# Reading a minibinder's interface with YmgB/AriR, one swap at a time

The surface our binder covers on the bacterial biofilm development protein YmgB/AriR is mostly helical. Aromatic and aliphatic side chains fill its middle, with a cluster of acidic residues toward one end and the target's C-terminal helix at the other.

The target sequence: MTAYYETNPDSHFYAYMQDKSVEQSLSTDEKTERKMEAINTLAIWGLENMEFTPDEQNYLIYAFINDLDSDVVLNKLLENRESQ

The starting design, a 93-residue minibinder: SVRRRLYKKVNRPQAEAARELRIVKDALEEGVEEAARRKGLSEEETRRLYLKVDLALLRARLPIIFAFKALYKVVRAIGRALGEPPVYLGEEN

This is the structural model for those sequences.
């Protein structure tokens, strides 16, 4: 099993994934379904040669589960890559 | 970062930013190595060009990823109405 949603304390995204103001109150079933939707989306995009690091994948899964705005997610991904 | 100018022609950071955007556009069309060679870029400048191209692709493609995620949610809603379980790509444990 890959750790697409696992929180990494050393990740650039760790603080963003601790922001309770954007977290949705979801049942276990809803979280599981949204997690699987995110995993399927990322797997499909592997066929497009767009590579995401494990930390980026975890943030994307978090973003999909919590329905974050794509512009917010884009900005955070750009910040991470510019810092590398 | 790139700063957009609105009313002034400049040969300062704004002109440099505009030049960088043209180089990135060229690199997207012909490849980073060819664009770097043609422009005589240093090793460091070439490495930064790879990063700039990567950022440009992310900007172009991330909205598509979110649109595809939205489409998948619709497909799953239909599947739930029909009693179908989710399909997991790359499944198996």
């Amino acid at each position: 099993m890959t750790a697409y949603y696992e929180t990494n304390p050393d990740s650039h995204f760790y603080a963003y994934m601790q922001d309770k103001s954007v977290e949705q109150s979801l049942s276990t079933d809803e979280k599981t379904e949204r997690k699987m939707e995110a995993i399927n989306t990322l797997a499909i995009w592997g066929l497009e040669n767009m590579e995401f690091t494990p930390d980026e994948q975890n943030y994307l899964i978090y973003a999909f589960i919590n329905d974050l705005d794509s512009d917010v997610v884009l900005n955070k991904l750009l910040e991470n890559r510019e810092s590398q | 970062s790139v700063r957009r100018r609105l009313y002034k022609k400049v040969n300062r950071p704004q002109a440099e930013a505009a030049r960088e955007l043209r180089i990135v556009k060229d690199a997207l069309e012909e490849g980073v190595e060819e664009a770097a060679r043609r422009k005589g870029l240093s090793e460091e400048e070439t490495r930064r060009l790879y990063l700039k191209v990567d950022l440009a692709l992310l900007r172009a493609r991330l909205p598509i990823i979110f649109a595809f995620k939205a489409l998948y949610k619709v497909v799953r809603a239909i599947g739930r109405a029909l009693g179908e379980p989710p399909v997991y790509l790359g499944e198996e444990n």

Every structure and outcome here is computed, and none comes from an experiment. A script picks the swaps, always in the binder, and each mutant is compared with the reference, meaning the best design so far. At the outset, the binder meets the target through its second helix and the loop that follows.

## L55Y

Binder L55, on the second helix, rests against target L78 and E82. Would a tyrosine here bind less well than the reference?

Yes, the prediction is worse, and the mutant has no reliable docked position. The larger ring may not fit where leucine does.

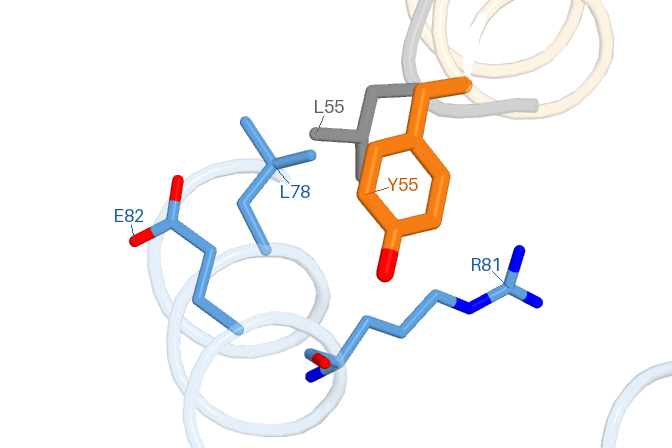
L55Y near target L78, R81 and E82, with the old side chain gray, the new one orange and target residues blue, as in all the close-ups. Dashes in these pictures mark polar contacts in a single prediction; only those that persist from model to model count as bonds in the text.

## K69V

Further along the helix, K69 lies against target F64 and forms a salt bridge with target D67. Does a valine retain, exceed or fall short of the reference's predicted binding?

It falls short, and its placement is uncertain. Valine is short and uncharged, so it probably cannot replace either the bridge or lysine's long reach across the ring.

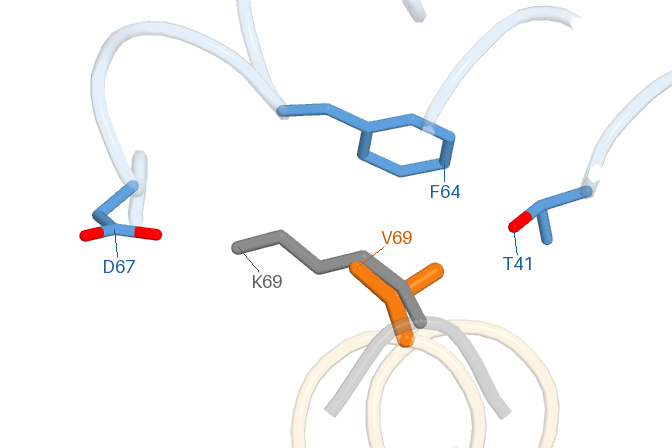
K69V with target T41, F64 and D67.

## I64M

Binder I64, mid-helix, touches target W45. Does predicted binding rise with methionine in its place?

No, it falls sharply, and no dependable complex emerges. Both side chains are hydrophobic and similar in size, so the contacts do not explain the drop.

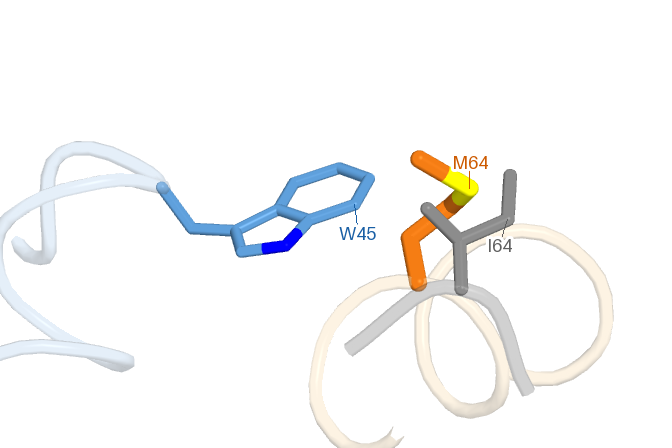
I64M beside target W45.

## R76V

Late in the second helix, R76 forms a salt bridge with target E33. If the valine mutant were built, would it beat the reference?

Probably not: it is predicted to fall far short, with no settled pose. Valine removes a positive charge facing an acidic patch and is less comfortable in a helix, and either could contribute.

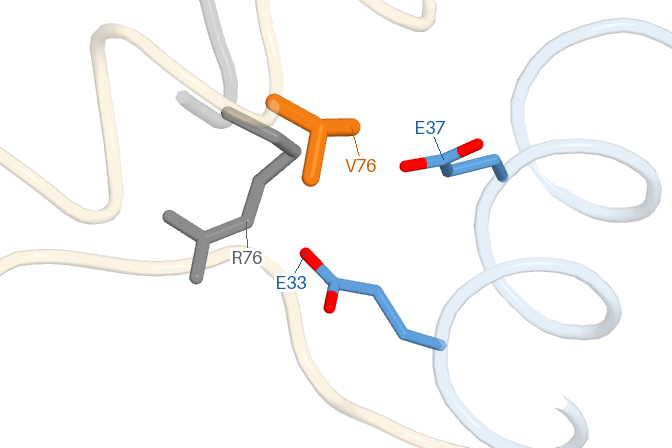
R76V, laid onto the earlier design's pose, with target E33 and E37.

## D54K

Binder D54 sits against target R81 and forms a salt bridge with it. Does lysine leave predicted binding better or worse?

Worse, and the docking becomes unreliable. The likely cost is the lost bridge, since a positive side chain cannot pair with arginine.

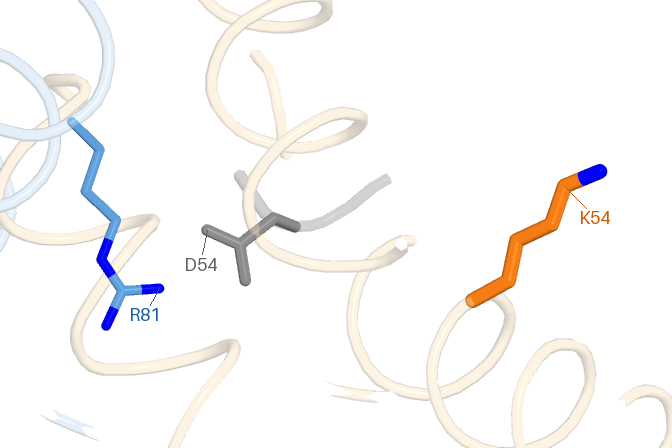
D54K, laid onto the earlier design's pose, with target R81.

## L62I

Mid-helix, L62 nestles among target V73, L74 and L77. Would isoleucine bind less well than the reference?

No, it is predicted to bind better, and L62I becomes the new reference. I62 keeps target L74 and L77 and trades V73 for F52. Binder I65 also gains target F64, while binder L58 lets go of target L74. Branching closer to the backbone seems to suit this hydrophobic patch.

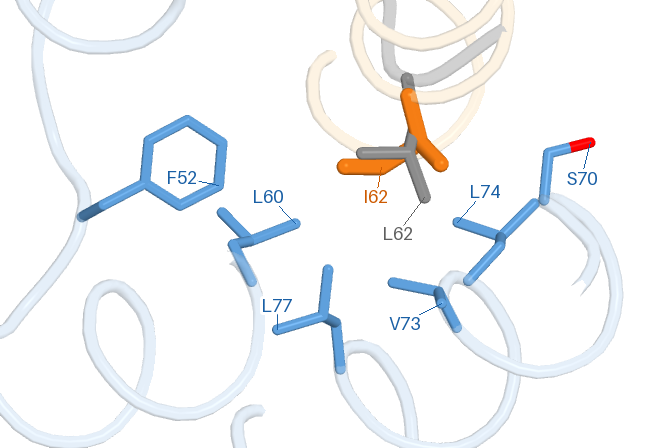
L62I among target F52, V73, L74 and L77.

## F66M

One turn on, F66 contacts target F64, S70 and V73. Does methionine retain, exceed or fall short of the reference's predicted binding?

It falls far short, with no trustworthy pose. A flexible, slender chain probably cannot cover this surface as a broad, rigid ring does.

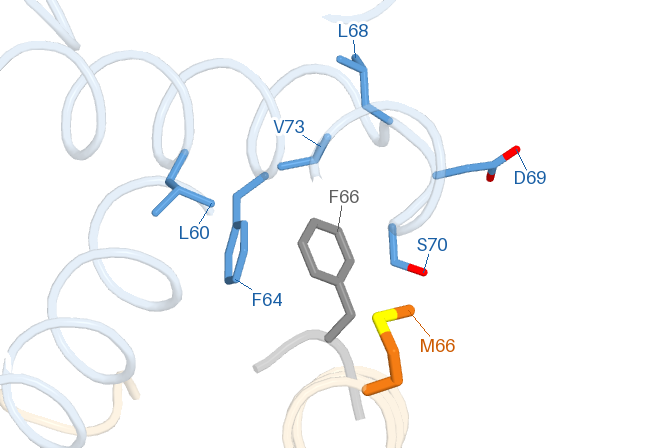
F66M, laid onto the earlier design's pose, with target residues including F64, S70 and V73.

## L51D

At the early end of the helical contact, L51 leans on target R81. Does predicted binding rise with an aspartate there?

No, it drops steeply, and the binder cannot be placed with confidence. An acid beside arginine sounds attractive, but aspartate is short, and target E82 and binder D54 are already nearby. Lost reach and crowded negative charge are plausible causes.

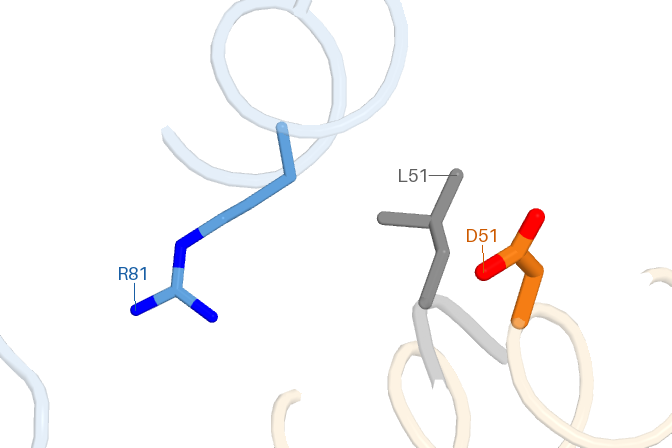
L51D beside target R81.

## I62G

Binder I62 now touches target F52, L74 and L77. Would a glycine mutant, if built, beat the reference?

Probably not: the prediction is far worse and the pose is unresolved. Glycine likely leaves a hole that leucine and isoleucine both fill, and it may loosen the helix too.

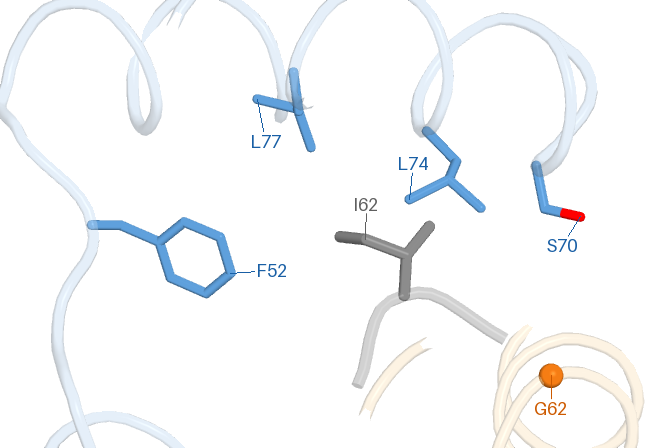
I62G, laid onto the earlier design's pose, with target F52, S70, L74 and L77.

## D54S

In the current reference, D54 still forms its salt bridge with target R81. Is predicted binding better or worse with serine?

Much worse, with no convincing docked arrangement. Both a neutral and a positive replacement have now lost ground, which suggests that the negative charge itself matters.

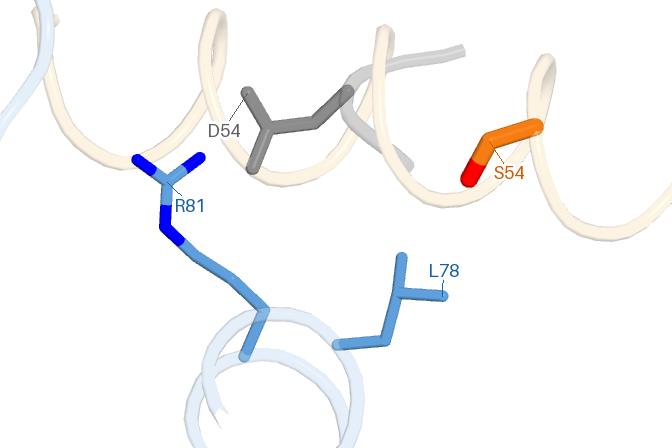
D54S, laid onto the earlier design's pose, with target L78 and R81.

## K69R

Binder K69 still lies along target F64 and pairs with target D67. Would arginine bind less well than the reference?

No, about as well in the prediction, so lysine stays. R69 keeps both contacts and adds a hydrogen bond to the backbone of target F64, but it also nears the like charge of target R34. These may cancel. Set beside valine, this points to a need for length and positive charge.

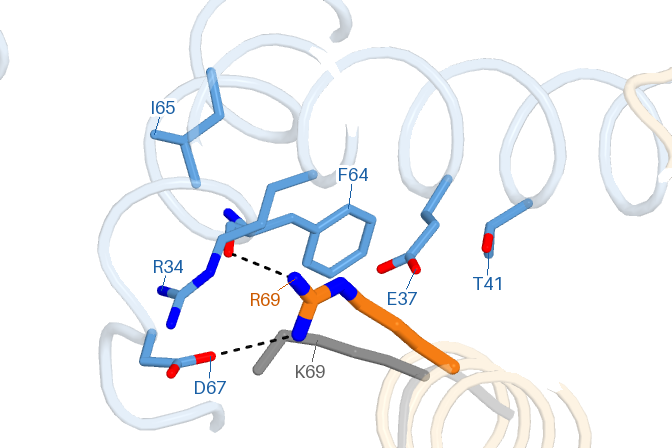
K69R with target residues including R34, F64 and D67.

## L89M

In the C-terminal loop, L89 touches target N40 and I44 and makes a backbone hydrogen bond to N40. Does methionine retain, exceed or fall short of the reference's predicted binding?

It retains it, and the reference is unchanged. M89 has no lasting contact with the target, so the leucine's contacts appear dispensable in this design.

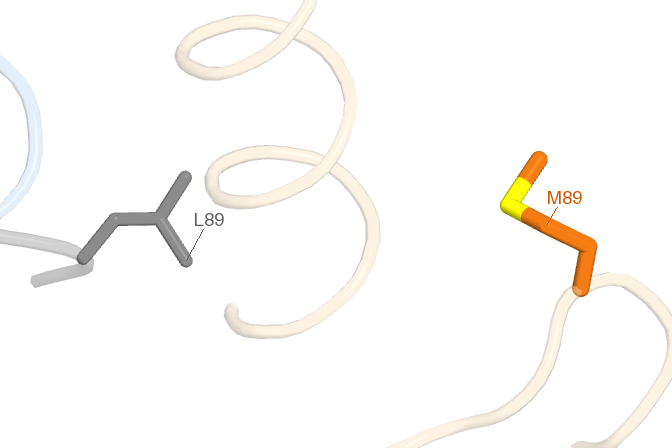
L89M, with the old binder laid onto the new pose and no target residue close enough to draw.

## L51K

Back on the second helix, L51 rests against target R81. Does predicted binding rise with lysine?

Yes, by a large margin, and the reference now carries L51K along with L62I. K51 lies against target E82 and hydrogen-bonds to the backbone of target R81 and E82. Backbone carbonyls near the end of a helix tend to welcome a positive group, which would fit the opposite result with aspartate.

The pose also shifts. On the binder's first helix, R3 gains a salt bridge with target E33, and Y7 touches and hydrogen-bonds to target E37. Binder R76 and R80 lose their bridges to target E33, and binder F66 leaves target F64. The gain may reflect this whole rearrangement.

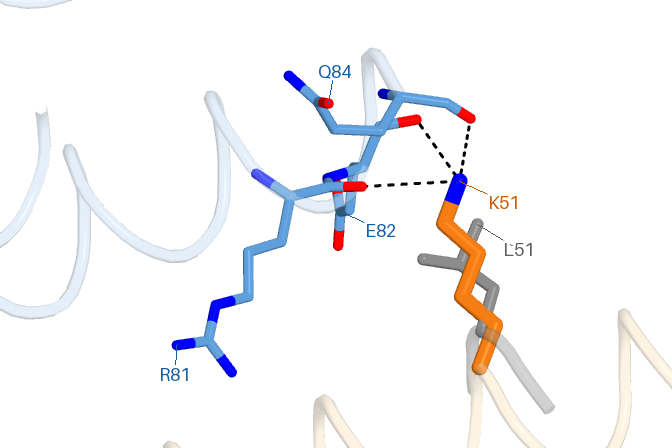
L51K with target R81, E82 and Q84.

## P63T

Binder P63, a proline within the second helix, only grazes target S70. If built, would the threonine mutant beat the reference?

Probably not: they are predicted to be even, and proline stays. T63 makes no steady contact. Elsewhere, binder R19 gains a salt bridge with target E48, and binder R59 and Y72 reach target L74 and F64, respectively. Binder K51 loses its contacts with target E82, and Y72 its hydrogen bond to target N40. The gains and losses seem to balance.

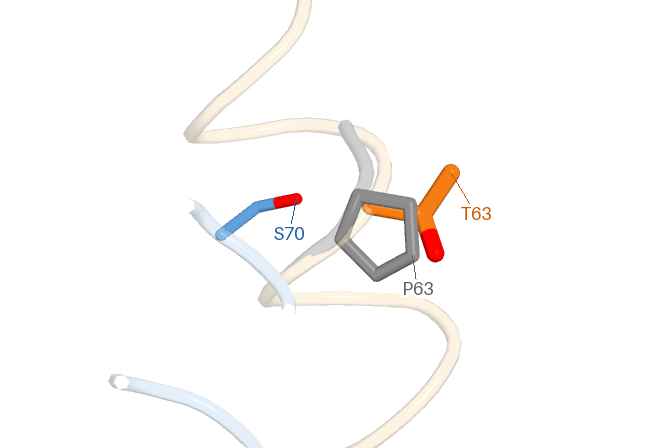
P63T near target S70.

## Y88K

In the loop, Y88 hydrogen-bonds to target D29 and lies against target T32 and E33. Does lysine leave predicted binding better or worse?

Far worse. Despite the acids nearby, K88 finds no stable partner. The pose shifts, and binder F66 regains target F64 while binder R3 and Y7 lose target E33 and E37. The tyrosine may help hold the loop in a position that lets the first helix engage.

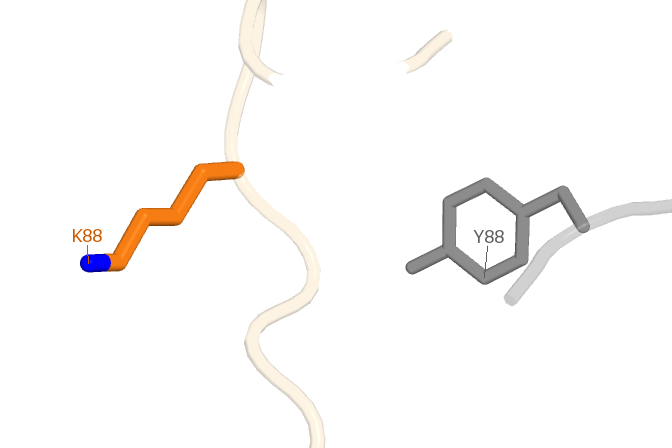
Y88K, with the old binder laid onto the new pose and no target residue close enough to draw.

## N93L

N93, the binder's last residue, has no steady contact with the target. Would leucine bind less well than the reference?

Yes, it is predicted to bind much less well. L93 has no steady contact either, yet the pose moves. Binder F66 picks up target F64 and binder F68 picks up target I44 and W45, while binder R3 and Y7 again lose their partners. That loss may matter, but the contacts do not show why this swap causes it.

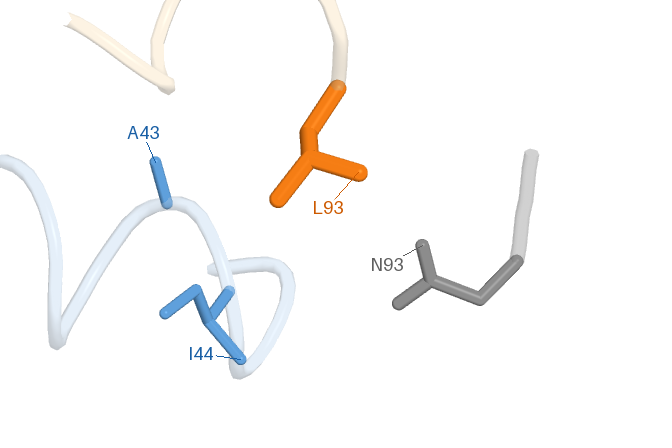
N93L, with the old binder laid onto the new pose, near target A43 and I44.

## L58I

On the second helix, L58 contacts target F52, L77, L78 and R81. Does isoleucine retain, exceed or fall short of the reference's predicted binding?

It retains it, and leucine stays. I58 keeps only target L78 and R81. Binder L55 loses target L78, and binder Y72 trades its hydrogen bond to target N40 for contact with target F64. The site seems to tolerate a reshaped hydrophobic side chain, even one with fewer partners.

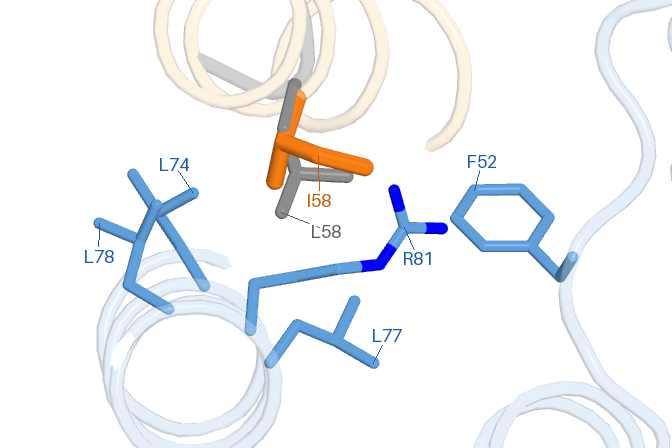
L58I among target F52, L74, L77, L78 and R81.

## I64M, with L62I and L51K in place

Binder I64 still touches target W45. Does predicted binding rise with methionine in this background?

No, it stays flat, and isoleucine is kept. M64 contacts the same tryptophan. This swap was very costly in the starting design, so its effect depends on the rest of the binder. Perhaps the broader interface now absorbs it.

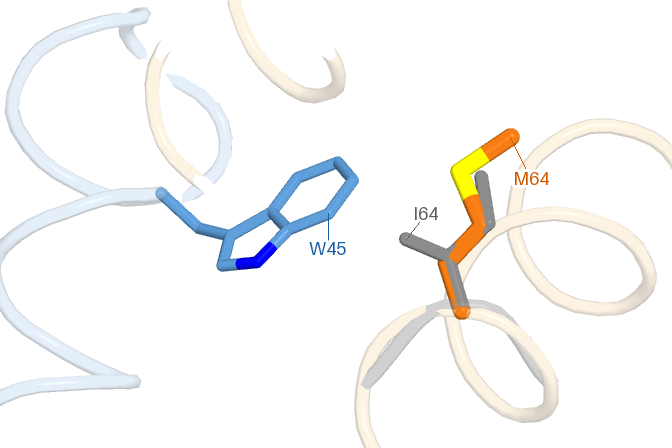
I64M next to target W45.

## L89N

In the current pose, loop residue L89 lies against target M36, E37 and N40. Would the asparagine mutant, if built, beat the reference?

Probably not: it is predicted to fall far behind. N89 has no persistent contact, and the pose shifts. Binder R3 and Y7 lose target E33 and E37, while binder R76 regains target E33, F66 regains target F64, and binder K73 nears the like charge of target R34.

Methionine also lost this position's contacts, without penalty, but in an earlier reference. The difference could lie in asparagine's polarity or in the newer pose relying more on the loop.

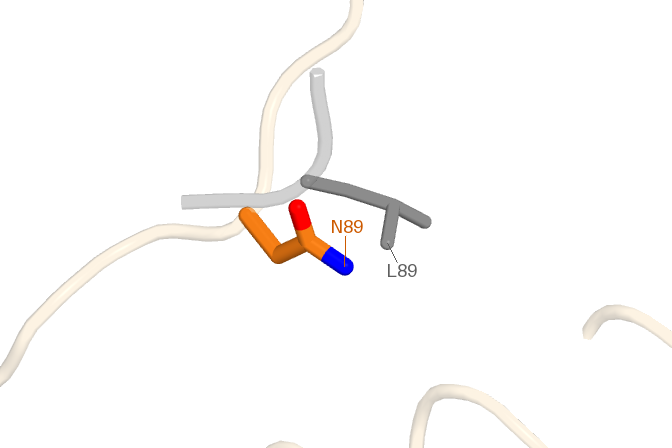
L89N, with the old binder laid onto the new pose and no target residue close enough to draw.

## The final design

The best design overall carries L62I and L51K. It is predicted to bind far better than the start, with a confidently modelled interface.

Its sequence: SVRRRLYKKVNRPQAEAARELRIVKDALEEGVEEAARRKGLSEEETRRLYKKVDLALLRARIPIIFAFKALYKVVRAIGRALGEPPVYLGEEN

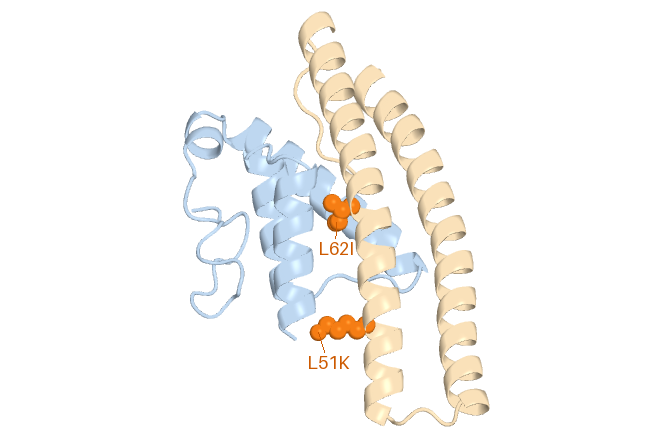
The final complex, with the target pale blue, the binder pale orange and side chains that differ from the start as orange spheres.

## What this target wants

The predictions favor a hydrophobic center on the binder's second helix. Isoleucine at 62 fits target F52, L74 and L77, and phenylalanine at 66 covers target S70 and V73. Leucine at 55 is preferred to tyrosine, while 58 accepts leucine or isoleucine. Position 64, against target W45, tolerates methionine only in the later design.

Around that center, they favor well-placed charges: lysine at 51 for the backbone of target R81 and E82, aspartate at 54 for the R81 side chain, and lysine or arginine at 69 for target D67. Arginine at 76 is preferred to valine, and in the final model it pairs with target E37.

In the favored pose, binder R3 and Y7 meet target E33 and E37, with loop residues Y88 and L89 close by. Those first-helix contacts vanish with Y88K, L89N and N93L, all predicted to be large setbacks. The predictions argue against those loop swaps, an acid at 51, removing the charge at 54 or 69, glycine at 62 and methionine at 66.